How does a small protein grip a surface where exposed strand backbone and a few greasy side chains lie among charges of both signs? Every polar group it covers gives up water and needs a partner in return. That was the problem posed by a site on the Mu-like prophage FluMu N-terminal domain-containing protein from Zooshikellaceae.

The target had this sequence: MPEGYLIRSKQSPGFRRCNRYFPYEGITIPTNELDADTLATLKAEPRLIIKHGEFEGLAEEVEINKTTPDALEDIIEVIGMLDANHNEDDWAKDGKPKVEAIEGLLGKDVSAAQRNQAWAEYQQRVK

The starting binder was this nanobody: QVQLQESGGGSVQAGGSLRLSCVASGSISSFNEVDWYRQAPGKQRELVAGILSYGRIIYGDFVKGRFTISRDNAKNTVYLQMDSLKPEDTAVYYCAAHGLGDYGYDTEYWGHGTQVTVSS

In silico complex, binder last:
């Protein structure tokens, strides 16, 4: 299993530091890809959560900066379907559509940041 | 509002196994990350394992393949299977979860802990 750092922003959708973007969902960076000075700076940043360990599971890391317009439109369309269905189980207590409900209709992985971005855009369109 | 409840702790001899459970009062699948931590008396709390919403798993440096984290969304539960237990694994094990709050900031939830005791 690869060894490295899991780094998450405490803020949605993310936080930029040391010329890198850290999404709320987190990214993994192998141990050998961070120099000691960069690591020290990131560890000192109170808006980041950093964990060291060995990783397992999906190899792909989501990079929020690369959400394409077509991918966002697909998520917005699914949110519209959930809204039309009026199924309370599809909606979180904060009023946002659940990520797993979107994933169930879309058939693809969706981050909380992508959901938040799509939800904000959807609300503007239906107002 | 969200409550996490650990169970499955207890006493076992070295080389034995235990399975810890963490049940959430809300939907476990709505959290971005659910973790197990442990704390022995006089020591700092340390990461045991974590599972992210998209299936990525992290294990703490000491685990070395002995523990397995898993999630069952239908039972609203995260598990920690602990095998090849050693006396140094004796600690209180805590379930913790991270989810996005109302204002776009991370909210952290903790259980009350369950004791694991491994005797020689």
């Amino acid at each position: 299993m690869p060894e490295g750092y899991l780094i998450r922003s405490k803020q949605s959708p993310g936080f930029r530091r040391c010329n890198r973007y850290f999404p709320y969902e987190g990214i993994t960076i192998p141990t050998n890809e961070l120099d000691a000075d960069t690591l020290a700076t990131l560890k000192a940043e109170p808006r980041l959560i950093i964990k060291h360990g060995e990783f397992e599971g999906l190899a792909e890391e989501v990079e929020i900066n690369k959400t394409t317009p077509d991918a966002l439109e697909d998520i917005i369309e699914v949110i519209g379907m959930l809204d039309a269905n009026h199924n309370e189980d599809d909606w979180a207590k904060d009023g946002k559509p659940k990520v797993e409900a979107i994933e169930g209709l879309l058939g693809k992985d969706v981050s909380a940041a992508q959901r938040n971005q799509a939800w904000a855009e959807y609300q503007q369109r239906v107002k | 509002q969200v409550q996490l409840q650990e169970s499955g702790g207890g006493s076992v001899q070295a080389g034995g196994s235990l399975r810890l459970s963490c049940v959430a009062s809300g939907s476990i699948s709505s959290f971005n990350e659910v973790d197990w931590y442990r704390q022995a008396p006089g020591k700092q709390r340390e990461l045991v394992a974590g599972i992210l919403s998209y299936g990525r798993i992290i294990y703490g440096d000491f685990v070395k393949g002995r523990f397995t984290i898993s999630r069952d969304n239908a039972k609203n539960t995260v598990y920690l299977q602990m095998d090849s237990l050693k006396p140094e694994d004796t600690a209180v094990y805590y379930c913790a979860a991270h989810g996005l709050g109302d204002y776009g900031y991370d909210t952290e939830y903790w259980g009350h802990g369950t004791q694991v005791t491994v005797s020689s």

All structures here were modelled, so every effect on binding is a prediction and not a measurement. Residues are numbered sequentially along each chain, not by an antibody scheme.

At the start, the binder's E33, D35 and D106 formed salt bridges to a basic patch made of target R8 and K51. In CDR2, I57 and Y59 paired backbones with the target strand carrying E54 and E56, while I58 lay against target L6, K51, G53 and F55. CDR1 and CDR3 met at target Y24.

Round one tried N32L/I57K/H98D, and the result was a far poorer predicted binder. N32 in CDR1 had hydrogen-bonded to the backbone of target Y24, I57 had paired with target E56, and H98 in CDR3 had hydrogen-bonded to target R8. The variant could not be placed reliably on the target, and no single swap could be blamed.

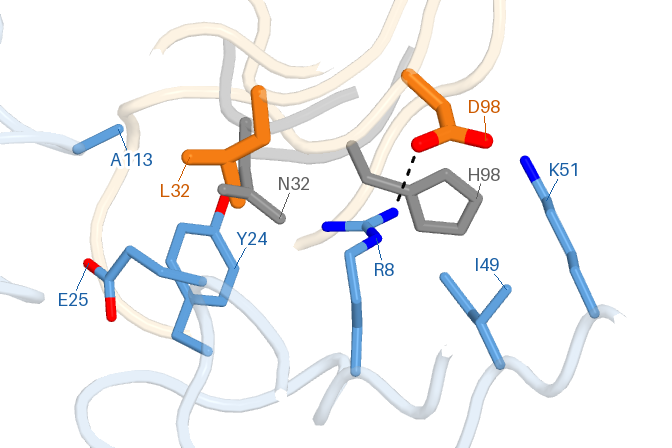
N32L/H98D near target R8, Y24, E25 and K51, with old side chains gray, new ones orange and target residues blue. The close-ups each come from a single predicted structure, whose polar contacts are dashed; the discussion ignores those that don't recur across predictions.

Round two, G99E/Y105W in CDR3, brought a predicted gain and became the best design so far. Y105 had rested on target Q11, whereas the larger indole also reached K10 and R47. E99 only grazed the target, and the backbone hydrogen bonds linking binder positions 32 and 99 to target Y24 were lost. Tryptophan lies well against long lysine and arginine side chains, which may explain the gain, though neither swap was tested alone.

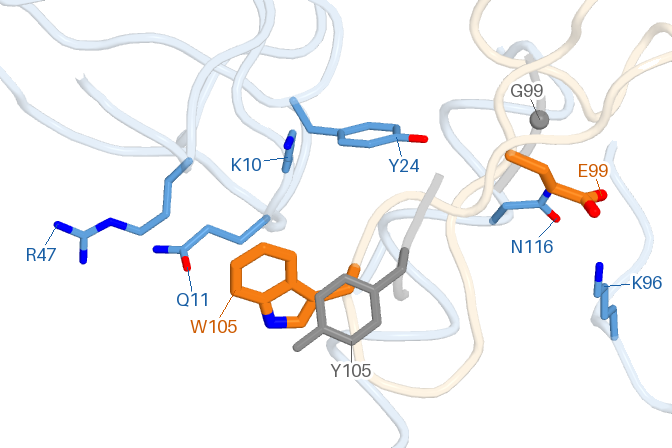
G99E/Y105W with target K10, Q11, Y24 and R47.

Built on that design, S29T/R56Q left predicted binding about the same and was set aside. Position 29 in CDR1 had hardly met the target. In CDR2, R56 had hydrogen-bonded to target T28; glutamine instead lay against T28, F55 and L58 and bonded to the E56 backbone, apparently an even trade.

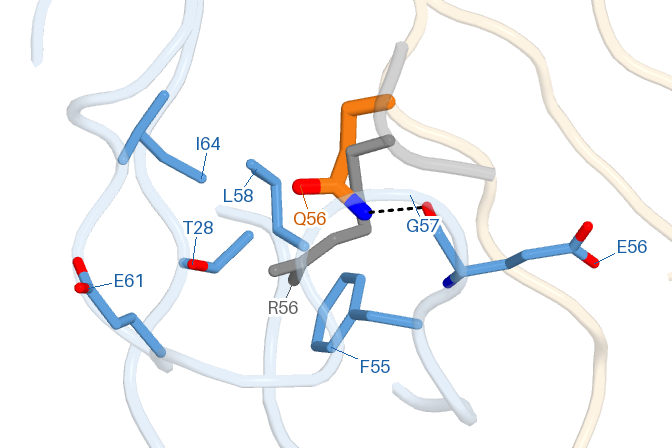
R56Q among target T28, F55, E56 and L58.

In round four, L52I/R56Y/I57L was predicted to bind worse. I52 still touched target L6 and L57 kept the backbone pairing, but Y56 gave up the bond to target T28 for only glancing contact. Nearby, binder I58 came off target L6, and binder Y54 lost its hydrogen bond to the target E25 backbone. Together the swaps may have unsettled CDR2.

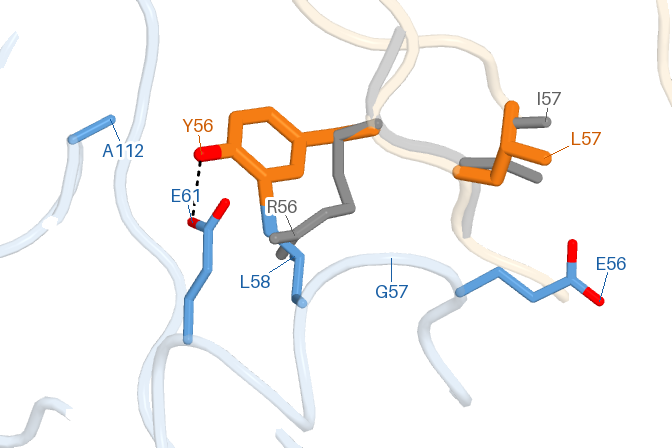
R56Y/I57L near target E56 and L58, with the old binder laid onto the new pose.

R56K alone made no appreciable difference to predicted binding. Lysine kept the positive charge and leaned on target T28 without hydrogen-bonding to it, suggesting that arginine's particular bond was dispensable.

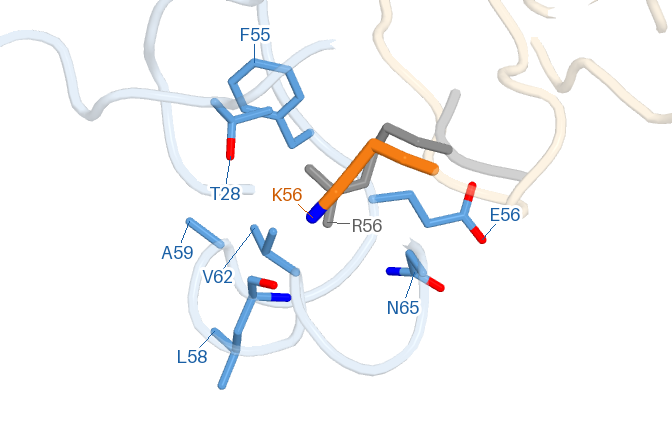
R56K beside target T28, F55 and E56.

Round six tested S30R in CDR1, and the prediction was essentially unchanged. Serine had brushed target A112, A113 and N116, and arginine found no lasting partner, as might be expected at the rim of an interface.

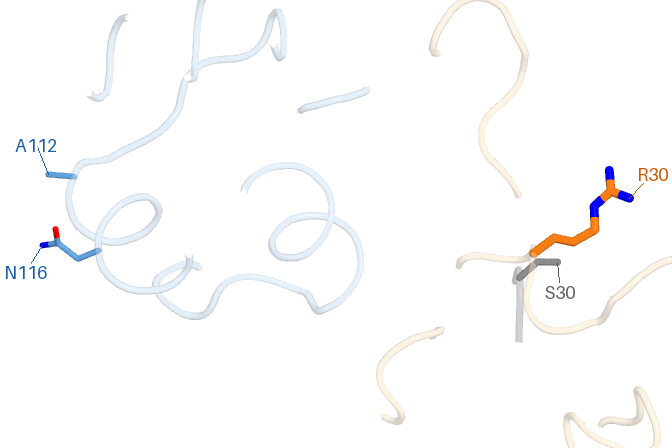
S30R with target A112 and N116.

Next came N32Y/I57S, a large predicted loss. N32 had sat against target Y24 and I57 against target E56, but neither replacement held a contact. The binder shifted, taking its L52 off target L6 and its Y54 off target E25. A bulky ring at 32, a small polar residue in the paired strand, or both could have been responsible.

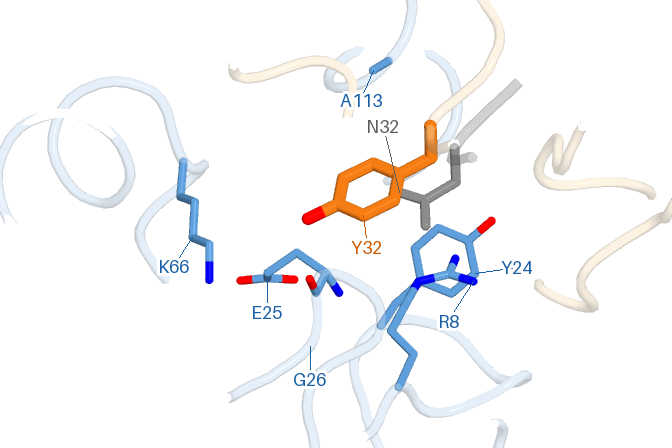
N32Y near target R8, Y24 and E25.

I57W, in round eight, was expected to hurt. Tryptophan kept both the backbone pairing and the side-chain contact with target E56, yet binder I58 again left target L6 and binder Y54 lost its bond to target E25. The cost seemed to fall on the neighbours, perhaps because the broad ring altered how the strand sat.

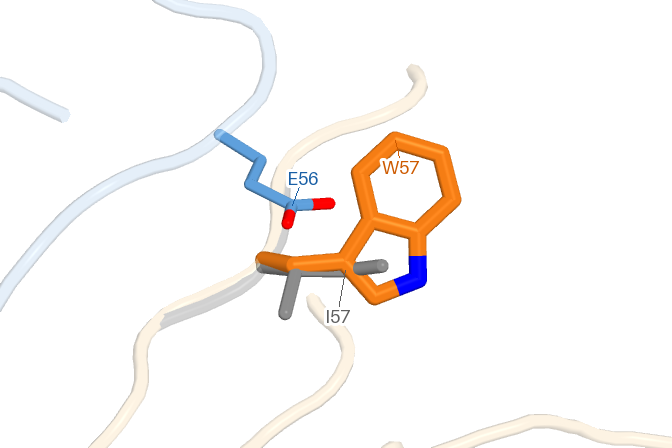
I57W against target E56.

Round nine combined N32S/D35E/H98W and was predicted to bind far worse. The old residues had supplied contact with target Y24, a salt bridge to K51 and a light touch near R8, respectively; the variant had no dependable binding position. Lengthening the acid and adding an indole might have crowded the basic patch, but no contacts could confirm that.

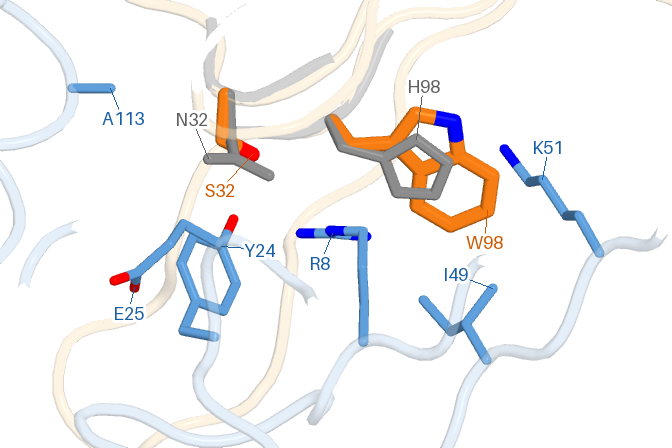
N32S/H98W near target R8, Y24, I49 and K51, with the variant laid onto the earlier design's pose.

With Y59F, predicted binding stayed level, so tyrosine remained. Phenylalanine preserved the backbone bond to target E54 and the contact with E56, and also touched M1. The hydroxyl appeared to add little.

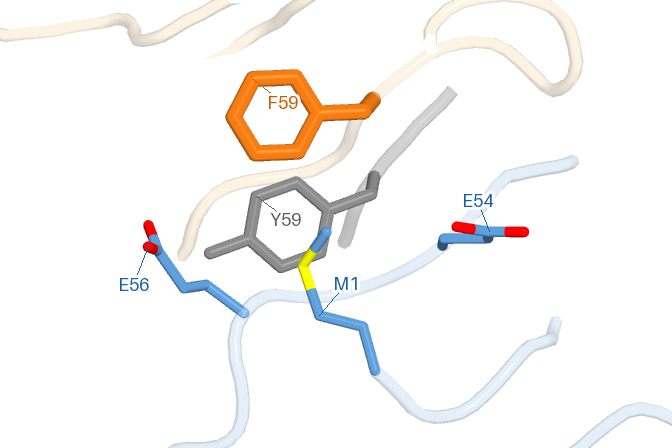
Y59F with target M1, E54 and E56.

Round eleven, Y103K in CDR3, was neutral in the prediction. Neither side chain engaged the target steadily, so the new charge presumably faced solvent.

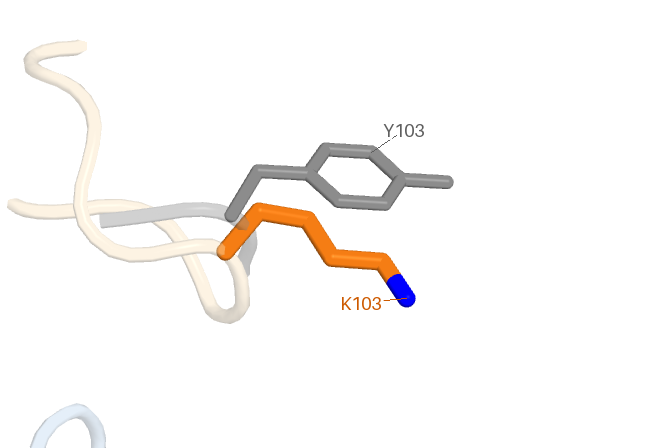
Y103K, with no target residue close enough to be drawn.

I58A/D106I gave a much poorer predicted binder. Alanine lost the hydrophobic seat that I58 had held by target L6 and F55. D106 had bridged to target R8 and hydrogen-bonded to Y24 and the K10 backbone; isoleucine instead met target R16, N19, R20 and Y21 in a different binding arrangement. Either swap could have removed an anchor.

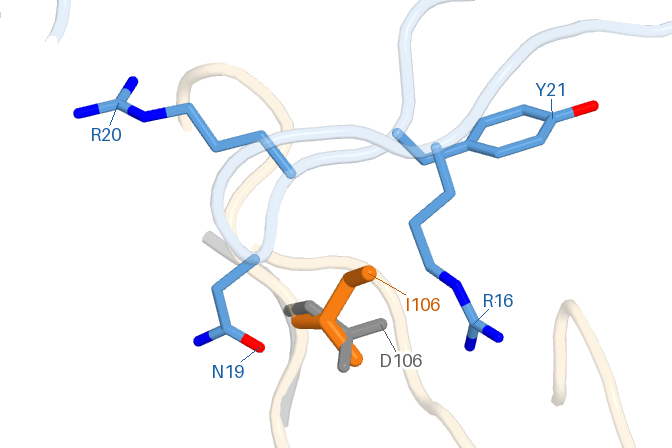
D106I with target R16, N19, R20 and Y21, the old binder laid onto the new pose.

Round thirteen, F31I/H98D/W105Y, was a predicted loss. Position 31 stayed clear of the target, and D98 turned histidine's faint contact into a salt bridge with target R8. However, Y105 no longer reached target R47, and binder Y54 lost its bond to target E25. This fitted the idea that the larger ring at 105 was useful, without isolating it.

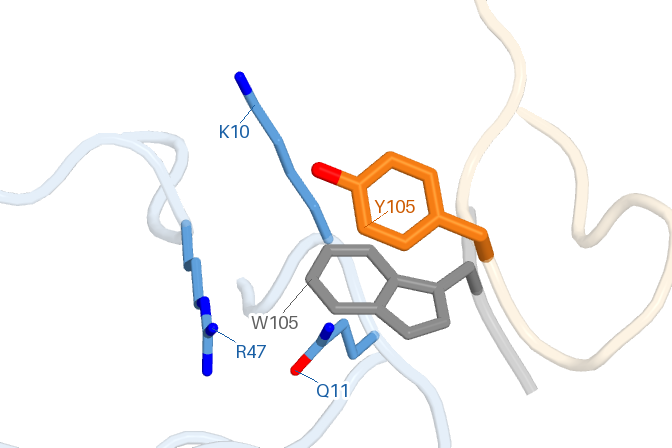
W105Y beside target K10, Q11 and R47.

Y59E/G101S/G104R was expected to hurt badly. Y59 had paired backbones with target E54, and G104 with target S12. Both pairings vanished as the binder docked differently, with R104 just skimming target R16 and position 101 still out of contact. Glutamate may have been repelled by the acidic strand, or arginine may not have fitted where glycine had.

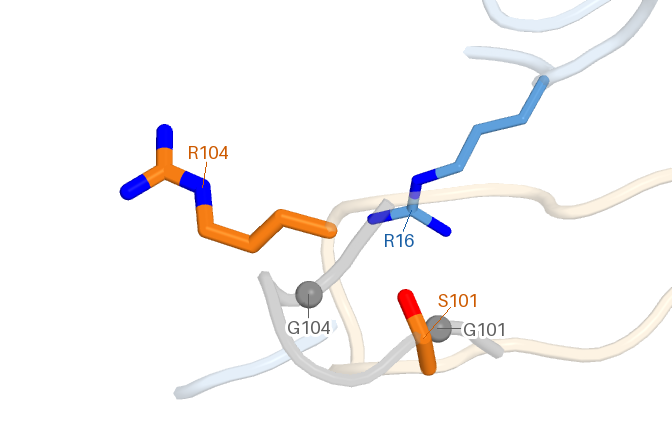
G101S/G104R with target R16, the old binder laid onto the new pose.

Round fifteen tried N32L alone, which was predicted to bind better and joined G99E/Y105W in the best design so far. Asparagine, having lost its hydrogen bond in round two, had merely rested on target Y24. Leucine spread across target R8, Y24 and E25, probably covering the ring and nearby aliphatic carbons without burying an unpaired amide.

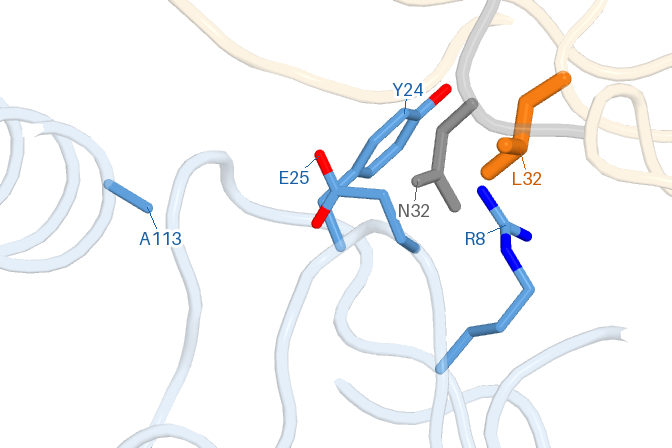
N32L among target R8, Y24 and E25.

On that background, R56L/I57K/H98D produced a predicted gain and was kept. R56, by then salt-bridged to target E61, gave way to a leucine that retained only the contact with target F55. K57 preserved the pairing with target E56 while bringing positive charge to an acidic strand, and D98 replaced histidine's marginal contacts with a salt bridge to target R8. The credit could not be divided among the swaps.

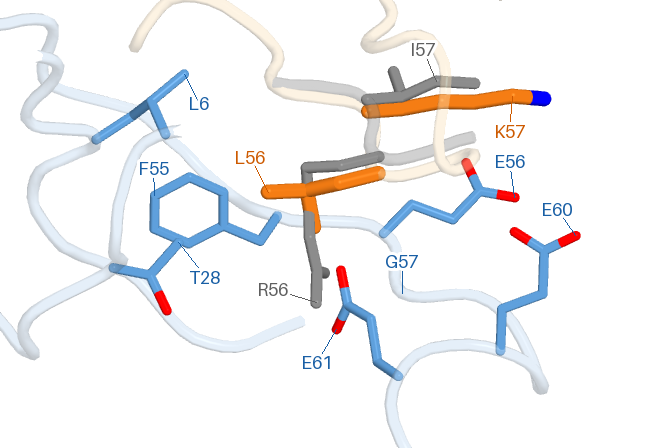
R56L/I57K near target F55, E56 and E61.

That design, N32L/R56L/I57K/H98D/G99E/Y105W, was the best overall, a far better predicted binder than the start, with a confidently modelled interface. It contained every swap from round one, now accompanied by R56L/G99E/Y105W. The contacts did not explain that reversal, but the predicted effect of those swaps clearly depended on their background.

Its sequence was: QVQLQESGGGSVQAGGSLRLSCVASGSISSFLEVDWYRQAPGKQRELVAGILSYGLKIYGDFVKGRFTISRDNAKNTVYLQMDSLKPEDTAVYYCAADELGDYGWDTEYWGHGTQVTVSS

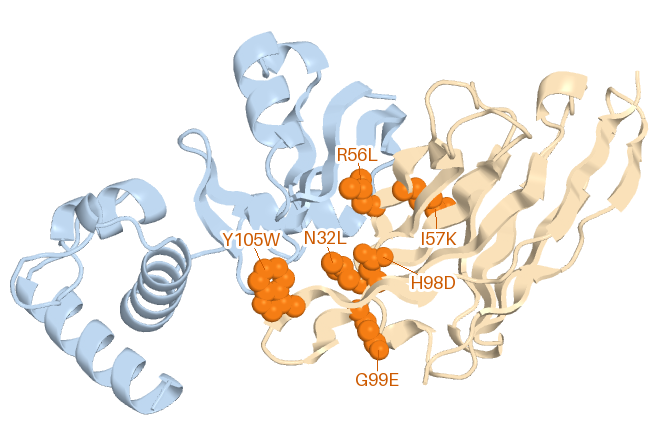
The whole final complex, with the target pale blue, the binder pale orange and side chains that differ from the start as orange spheres.

So what did this target want? The predictions favored acids at binder positions 33, 35, 98 and 106, facing target R8 and K51. They favored leucine at 32, joining binder L100 against target Y24, and designs with tryptophan at 105 across target K10, Q11 and R47. Along the target's acidic strand, the better designs kept backbone pairing through binder 57 and 59, with isoleucine or lysine at 57, isoleucine at 58 and an aromatic ring at 59. Position 56 accepted several side chains, while swaps at 29, 30 and 103 offered nothing.

The predictions argued against tryptophan at 57. Less certainly, because these swaps came in groups, they also disfavored bulky rings at 32 or 98, small residues at 57 or 58, an acid at 59, and giving up G104 or D106.